Interviewer: What is the target?

Designer: It is a protein from Pararobbsia containing a surface-adhesin protein E-like domain, and the sequence may cover only that domain. The binder is a nanobody.

Interviewer: The target sequence is: MRVFWKCVIPMVLVGVAGVAHATKWVRLSAAPDLSFSVDTDSVMKDEDGYINYLTLTTWKDPANPPGATAPVASAVTRYKMDCSRRQSMAIDAHYVGADGSPAGVHSFPPNAWTPVAPGTVVDAIYSKIC

The starting nanobody is: QVQLQESGGGLVQAGGSLRLSCAASGRNSSLDTMGWFRQAPGKEREFVAAVESSSGRTYYADSVKGRFTISRDNAKNTVFLQMNSLKPEDTAVYYCAGIKAEGLARLIDVYPYWGKGTQVTVSS

Here is the predicted structure of the unmutated complex.
């Protein structure tokens, strides 16, 4: 039985249905209380030359990230990577509670670039997509 | 559950120093990564520094490297930010944050626990 794990999270929104993409979550960091994954099928170059990709964060205990309207169990965040300058930034995030209901949305400001530090999870993403 | 309380903010002249503290409390309040973010008026919250408990690894934003030092007292579940050679550009609300994982220190969106912030003002 094929479960919609890749689409259960309302991002929905993977199923943001509108995207019509296959989803393949690859887990990059696994601690007992937090997992962090990248959707390797979401990787695409935008018109500005940046690589866009989706990440999934799942918290065992309720989280309260920026923009949350209720306790958050998981988030799908859209990122972009500047491969030439070795920087990434979040574009927006969609939050879901433990019961699957929406728990908020957050839009990150433009130009909030963060350097990709060696040996980090995002460095592993950089090496894979750049 | 996890509650973060910042202290040590205030007004200081350019070139001066401040030391921020952040204590984690509450049930299951042990954090694998603790760090600092800041938000200046009209600007976005940005990463400043973080420290991981098991690896001991520290991370710094380029704009503060060499001037700020992060340290941690694991027994007291407390992180400190020593800020030296302060500049007017360092004026911001400083937020303590934490994650129960390592390897994600610079990613603002993965931090589930946040303090209310403490104001730092550097006068010229």
């Amino acid at each position: 039985m094929r479960v919609f794990w890749k689409c259960v999270i309302p991002m929905v929104l993977v199923g943001v249905a509108g995207v019509a993409h296959a989803t393949k979550w690859v887990r990059l960091s696994a601690a007992p209380d937090l997992s962090f994954s990248v959707d390797t099928d979401s990787v695409m170059k935008d018109e500005d030359g940046y690589i866009n990709y989706l990440t999934l964060t799942t918290w065992k205990d309720p989280a309260n990230p920026p923009g949350a309207t209720a306790p958050v169990a998981s988030a799908v965040t859209r990122y972009k990577m500047d491969c030439s300058r070795r920087q990434s930034m979040a574009i927006d995030a969609h939050y879901v509670g433990a019961d699957g209901s929406p728990a908020g949305v957050h839009s990150f400001p433009p130009n909030a670039w963060t350097p990709v530090a060696p040996g980090t999870v995002v460095d592993a993403i950089y090496s894979k997509i750049c | 559950q996890v509650q973060l309380q910042e202290s040590g903010g205030g007004l200081v002249q350019a070139g001066g120093s401040l030391r921020l503290s952040c204590a984690a409390s509450g049930r299951n309040s042990s954090l694998d990564t603790m760090g600092w973010f800041r938000q200046a008026p009209g600007k976005e919250r940005e990463f400043v520094a973080a420290v991981e408990s098991s690896s001991g690894r520290t991370y710094y934003a380029d704009s503060v490297k060499g001037r700020f030092t992060i340290s941690r007292d694991n027994a007291k579940n407390t992180v400190f930010l020593q800020m030296n050679s302060l500049k007017p550009e360092d004026t911001a609300v400083y937020y303590c944050a934490g994650i129960k994982a390592e390897g994600l220190a610079r990613l603002i969106d993965v931090y589930p626990y946040w303090g209310k912030g403490t104001q730092v003002t550097v006068s010229s």

Where do they meet?

Designer: Mostly where the nanobody's CDR3 lies across target strands bearing L34, F36, W59, T77 and Y79, beside helical V121 and V122 and several loops. Numbering runs sequentially along each chain, with no antibody scheme. All structures and binding effects here come from computation, not experiment.

Interviewer: Each step mutates the nanobody and is compared with the reference, the best design so far. We begin with L107D, in CDR3. The leucine rests against the target's F36, Y79 and V122.

Designer: It underperforms badly in silico, with no reliable pose. Trading a hydrophobic contact for a charge is probably costly in this setting.

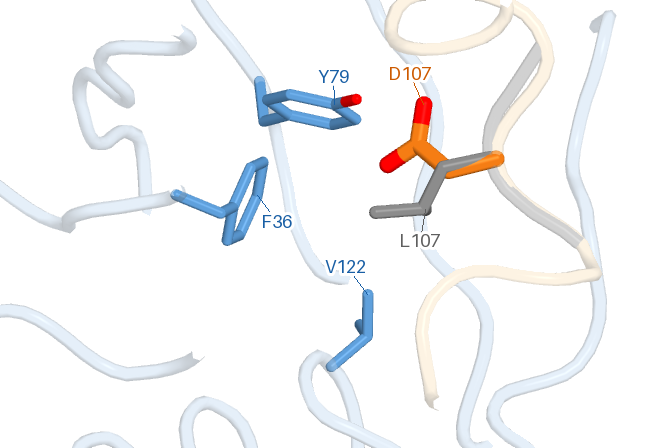
L107D overlaid on the earlier pose near F36, Y79 and V122, with the old side chain gray, the new one orange and target residues blue. Throughout, dashed lines are the polar contacts of just the one model drawn; the discussion ignores those that don't recur across predictions.

Interviewer: What about P112W? This CDR3 proline touches target W59 and A63, and its backbone hydrogen-bonds to that of N64.

Designer: Predicted binding is far worse, and the placement is uncertain. Proline may fix the loop's shape where tryptophan is too bulky.

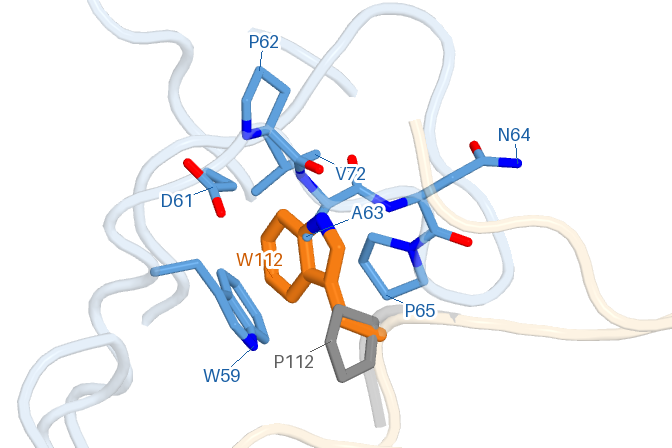
P112W overlaid on the earlier pose, near target W59, A63 and N64.

Interviewer: And Y111F, at a CDR3 tyrosine that only grazes the target's P65?

Designer: That also underperforms heavily in silico, without a dependable pose. Target contacts don't explain why losing a hydroxyl matters so much.

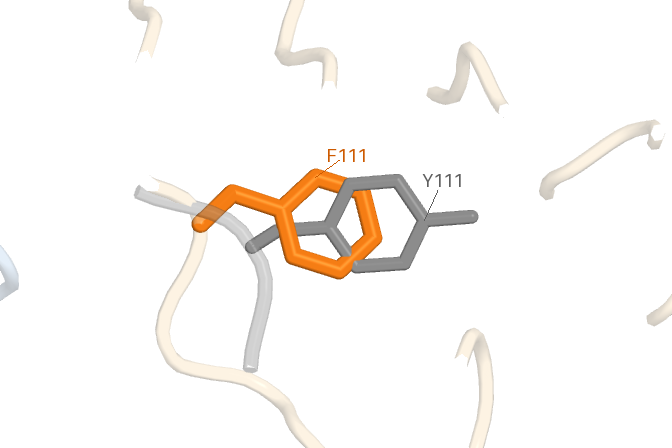
Y111F, with no target residue close enough to draw.

Interviewer: Next is R106Y+L107D. R106, in CDR3, lies against target T114, and L107 against F36, Y79 and V122.

Designer: The pair outperforms the start in silico and becomes the reference. Y106 reaches P115 as well as T114, while D107 only brushes Y79 and V122. An aromatic ring suits a proline surface, and since L107D alone fares badly, tyrosine probably compensates for it or changes how the aspartate sits.

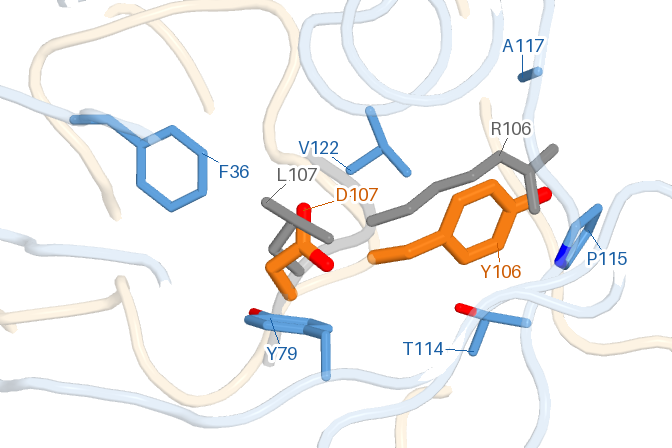
R106Y+L107D with target F36, Y79, T114, P115 and V122.

Interviewer: How does G103F fare? This CDR3 glycine makes a backbone hydrogen bond with target V121.

Designer: It is predicted to bind much worse, with no trustworthy pose. Such a close backbone approach may leave no room for a side chain.

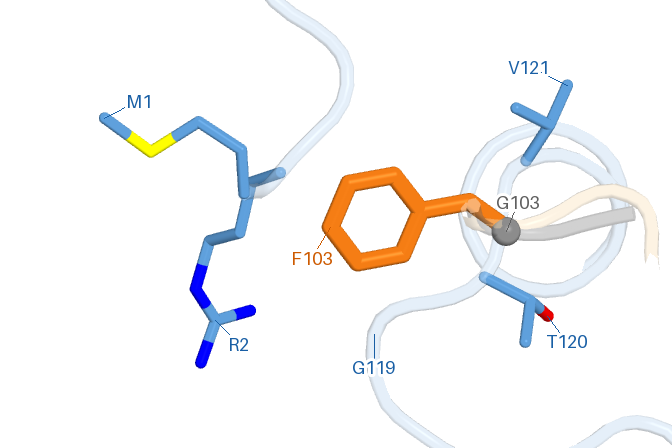
G103F beside target G119, T120 and V121.

Interviewer: Consider Y106I+D107L+P112F. Y106 covers target T114 and P115, D107 skims Y79 and V122, and P112 meets W59 and A63.

Designer: The combination falls far short in silico and has no convincing placement. Replacing the proline with a large ring is suspect again, but the mutations can't be separated.

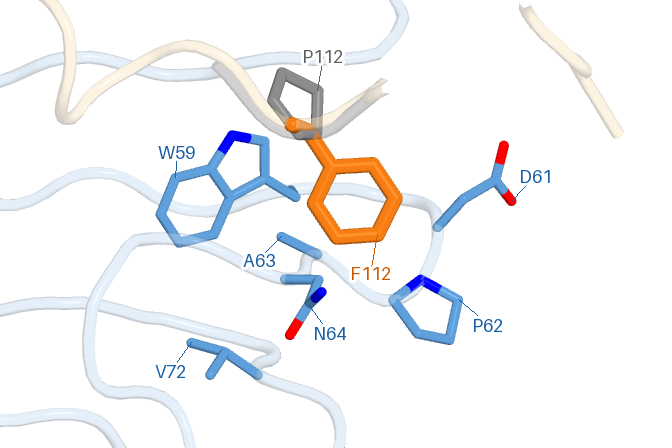
P112F overlaid on the earlier pose, near target W59, A63 and N64.

Interviewer: Then R57K+L104I+D109S. R57, in CDR2, hydrogen-bonds to the backbone of target P118. In CDR3, L104 contacts F36 and V121, while D109 hydrogen-bonds to T77 and Y79 and touches F108.

Designer: Binding is predicted to be far worse. K57 keeps its bond and I104 adds L34, but S109 retains only the T77 bond, and the nanobody's K100 loses a salt bridge to target D33. Serine may be too short to reach Y79 and F108, though it isn't tested alone.

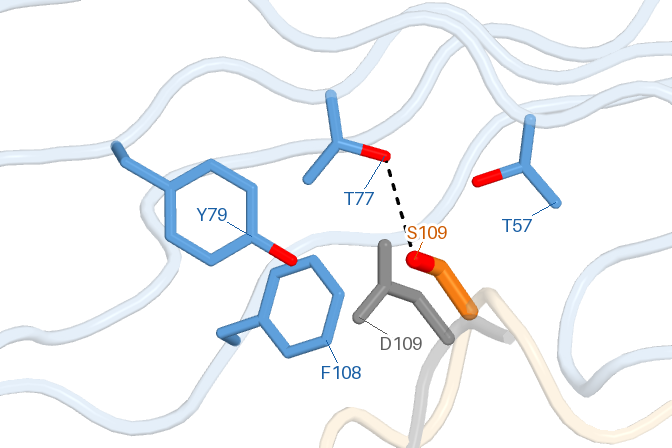
D109S with target T57, T77, Y79 and F108.

Interviewer: What happens with L104V+Y113S? L104 sits on target F36 and V121, and CDR3's Y113 hardly reaches D61.

Designer: It underperforms by a wide margin in silico, leaving the pose unresolved. Both side chains shrink, which could cost hydrophobic contact or loop support.

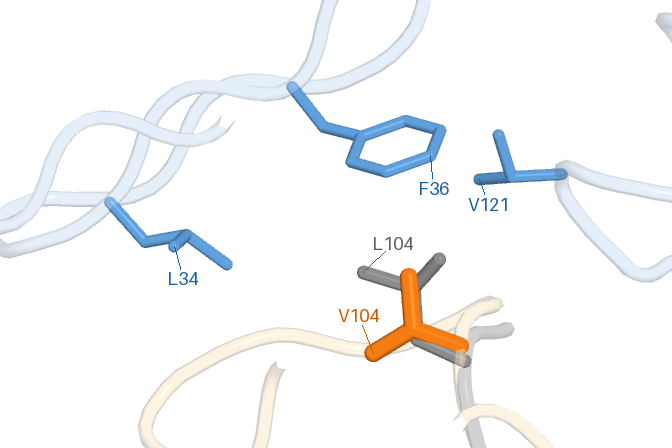
L104V near target L34, F36 and V121.

Interviewer: And Y106N+D109E? Y106 lies on target T114 and P115, and D109 bonds to T77 and Y79 beside F108.

Designer: The model predicts much worse binding and no clear pose. Losing the ring or pushing the negative charge farther out could each be responsible.

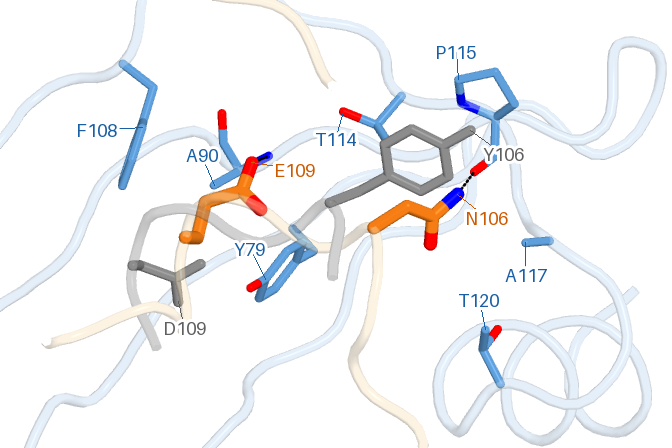
Y106N+D109E near target Y79, F108, T114 and P115.

Interviewer: Now K100Y+G103M+Y106W. K100, in CDR3, forms a salt bridge with target D33, G103 pairs with V121's backbone, and Y106 meets T114 and P115.

Designer: This underperforms severely in silico, again without a credible placement. It removes a charge pair and may crowd the glycine's position, so it says little about tryptophan itself.

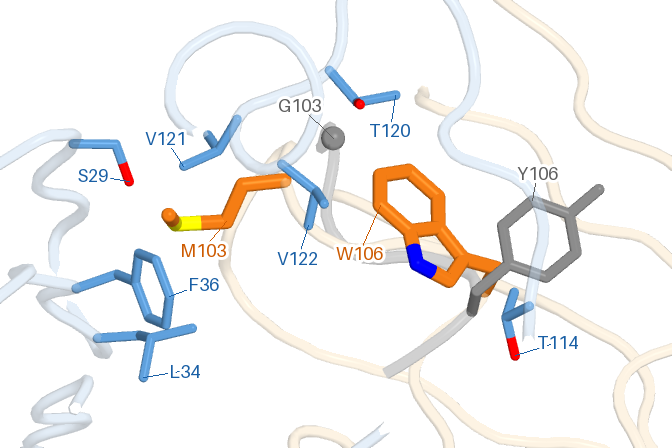
G103M and Y106W near target T114, T120, V121 and V122.

Interviewer: What of D109Q alone? The aspartate hydrogen-bonds to target T77 and Y79 and contacts F108.

Designer: It is predicted to bind better, and we carry it forward. Q109 lies against T77 and F108 and bonds to Y79. Elsewhere, the nanobody's D107 settles against Y79 and its Y113 bonds to D61, although its V110 leaves T57. A neutral amide may suit this partly aromatic surface by offering hydrogen bonds without a second charge near D107.

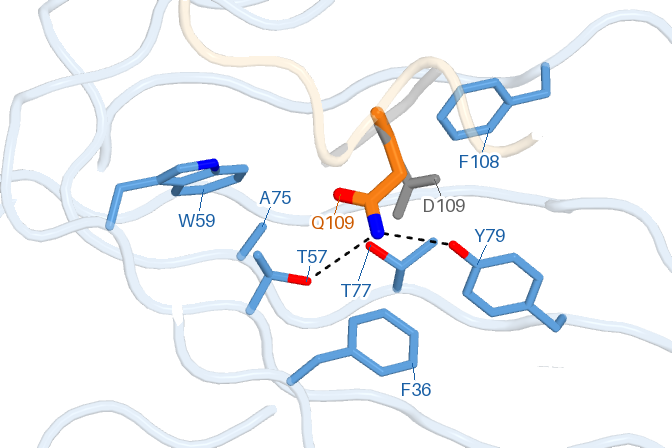
D109Q with target W59, T77, Y79 and F108.

Interviewer: D32Y is in CDR1, where the aspartate has no lasting target contact.

Designer: It performs about the same in silico, so the reference stays. The tyrosine just brushes target P32, probably too lightly to matter.

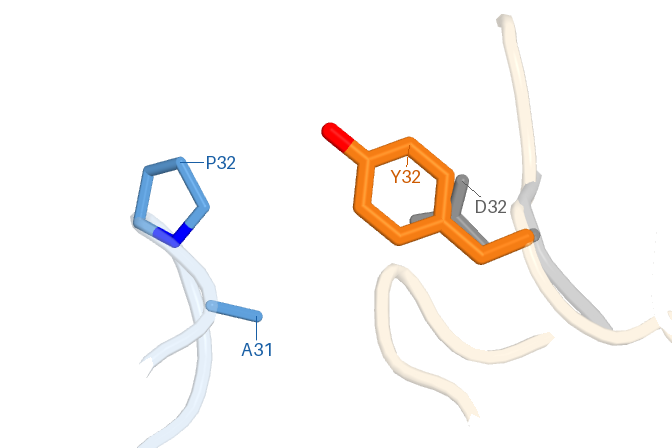
D32Y beside target A31 and P32.

Interviewer: And D107W? The aspartate now touches target Y79 and hydrogen-bonds to it.

Designer: Predicted binding is much worse. Yet tryptophan contacts F36, Y79 and V122 and bonds to T114. Its bulk may strain the loop, or the lost Y79 bond may matter. More contact doesn't guarantee a better prediction.

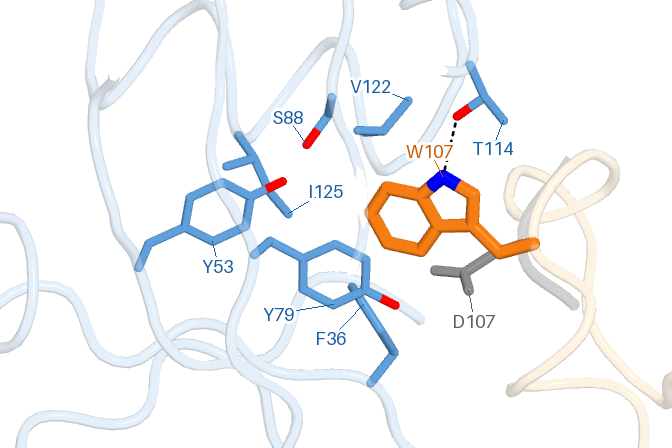
D107W among target F36, Y79, T114 and V122.

Interviewer: Take S55G+L104F+A105E. Neither S55 in CDR2 nor A105 in CDR3 contacts the target consistently, while L104 rests on F36 and V121.

Designer: Together they outperform the reference in silico and replace it. F104 spans target S29, L34, F36 and V121, E105 grazes R2 and T120, and G55 stays clear. The nanobody's Y106 also gains A117, its V110 gains L34, and its P112 regains the N64 backbone bond. Phenylalanine plausibly fills the hydrophobic patch better, but no variant isolates it.

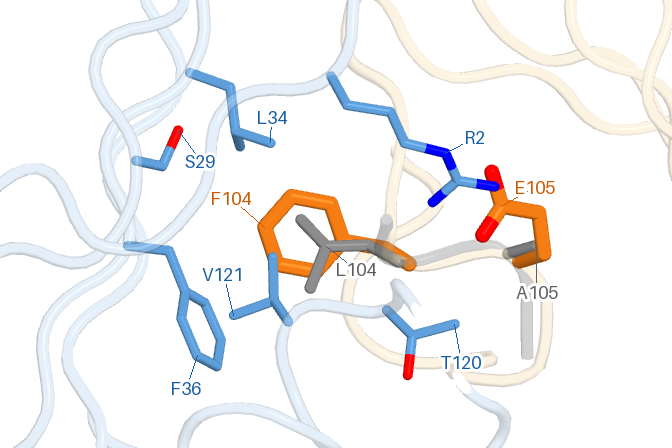
L104F and A105E with target R2, S29, L34, F36, T120 and V121.

Interviewer: How about Q109K+Y113F? Q109 now bonds to target T77 and Y79 and touches F108, while Y113 skims D61 and P62.

Designer: They are predicted to bind far worse, with no settled pose. Lysine brings a charge and cannot accept hydrogen bonds as the amide can, though the missing tyrosine hydroxyl could also contribute.

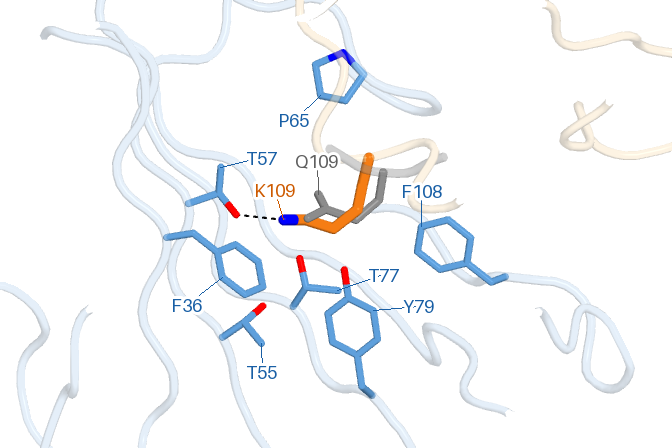
Q109K near target T77, Y79 and F108.

Interviewer: Y106R+D107L restores the starting residues. Y106 currently covers target T114, P115 and A117, and D107 bonds to Y79.

Designer: The reversal underperforms in silico. L107 recovers F36 and V122 alongside Y79, but R106 misses A117. The nanobody's I99 takes over L34 from A101, while its Q109 and P112 lose their bonds to T77 and N64. The tyrosine and aspartate pair seems to seat the whole loop better.

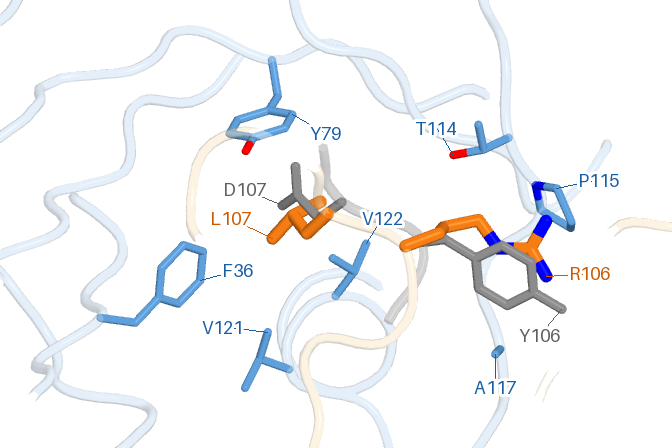
Y106R+D107L with target F36, Y79, T114, P115, A117 and V122.

Interviewer: What about S54P+E102F+G103E? S54, in CDR2, bonds to the backbone of target M1. CDR3's E102 grazes M1 and R2, and G103 pairs with V121.

Designer: Predicted binding is far worse, and no pose is reliable. Proline removes the serine's hydrogen-bonding groups, and position 103 again gains a side chain. Either could explain it, as could the change at 102.

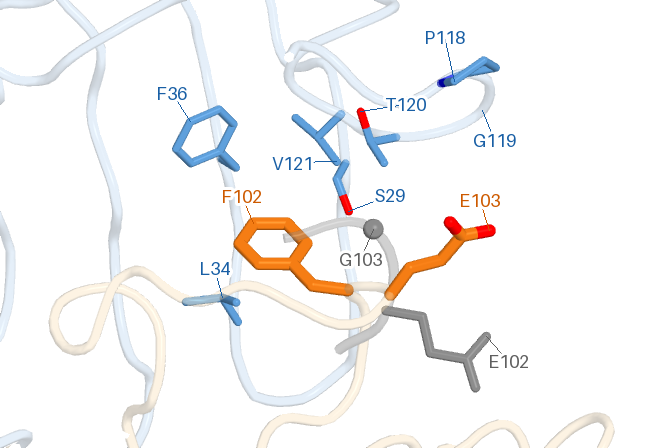
E102F and G103E near target L34, F36, T120 and V121.

Interviewer: And S54T+R57L+F104V? S54 bonds to target M1, R57 sits near the like-charged R2, and F104 covers S29, L34, F36 and V121.

Designer: It underperforms greatly in silico, with an uncertain placement. Any relief of charge repulsion may be outweighed by valine covering less of the patch, though the CDR2 changes could also hurt.

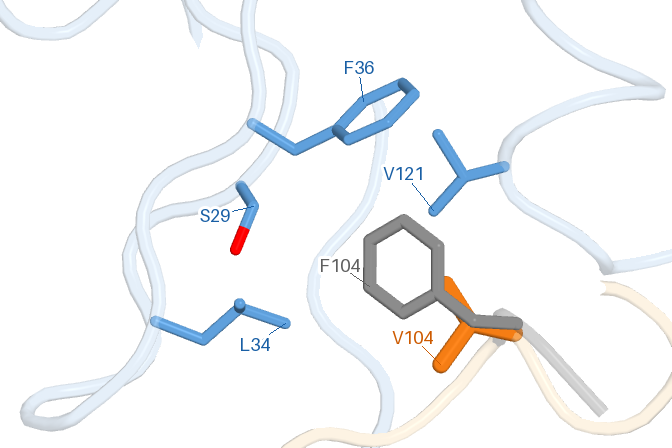
F104V overlaid on the earlier pose, near target S29, L34, F36 and V121.

Interviewer: Which design is best overall?

Designer: The one with S55G+L104F+A105E+R106Y+L107D+D109Q. It is predicted to bind far better than the start, with a confidently modelled interface.

Its sequence is: QVQLQESGGGLVQAGGSLRLSCAASGRNSSLDTMGWFRQAPGKEREFVAAVESSGGRTYYADSVKGRFTISRDNAKNTVFLQMNSLKPEDTAVYYCAGIKAEGFEYDIQVYPYWGKGTQVTVSS

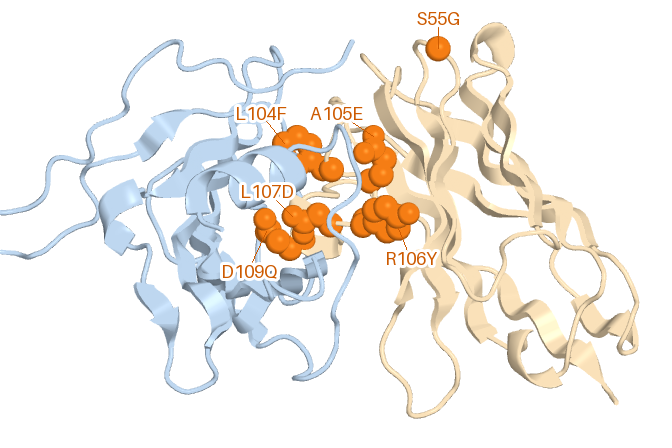
The final complex, with the target pale blue, the nanobody pale orange and side chains that differ from the start as orange spheres.

Interviewer: So what does this target want from a binder?

Designer: The predictions favor an interface carried by CDR3. They favor phenylalanine at 104 over the target's L34, F36 and V121, and tyrosine at 106 along T114, P115 and A117, paired with aspartate at 107 bonding to Y79. At 109 they prefer glutamine, a neutral hydrogen-bonding side chain, against T77, Y79 and F108.

The nanobody's G103, V110 and P112 supply backbone bonds to target V121, W59 and N64, and its K100 pairs with D61. Keep Y111 too, despite its scant contact.

The predictions argue against bulk at 103 or 112, tryptophan at 107, and aspartate at 107 without the neighboring tyrosine. Valine or isoleucine at 104, and serine, glutamate or lysine at 109, also look unfavorable, though those appear only alongside other mutations.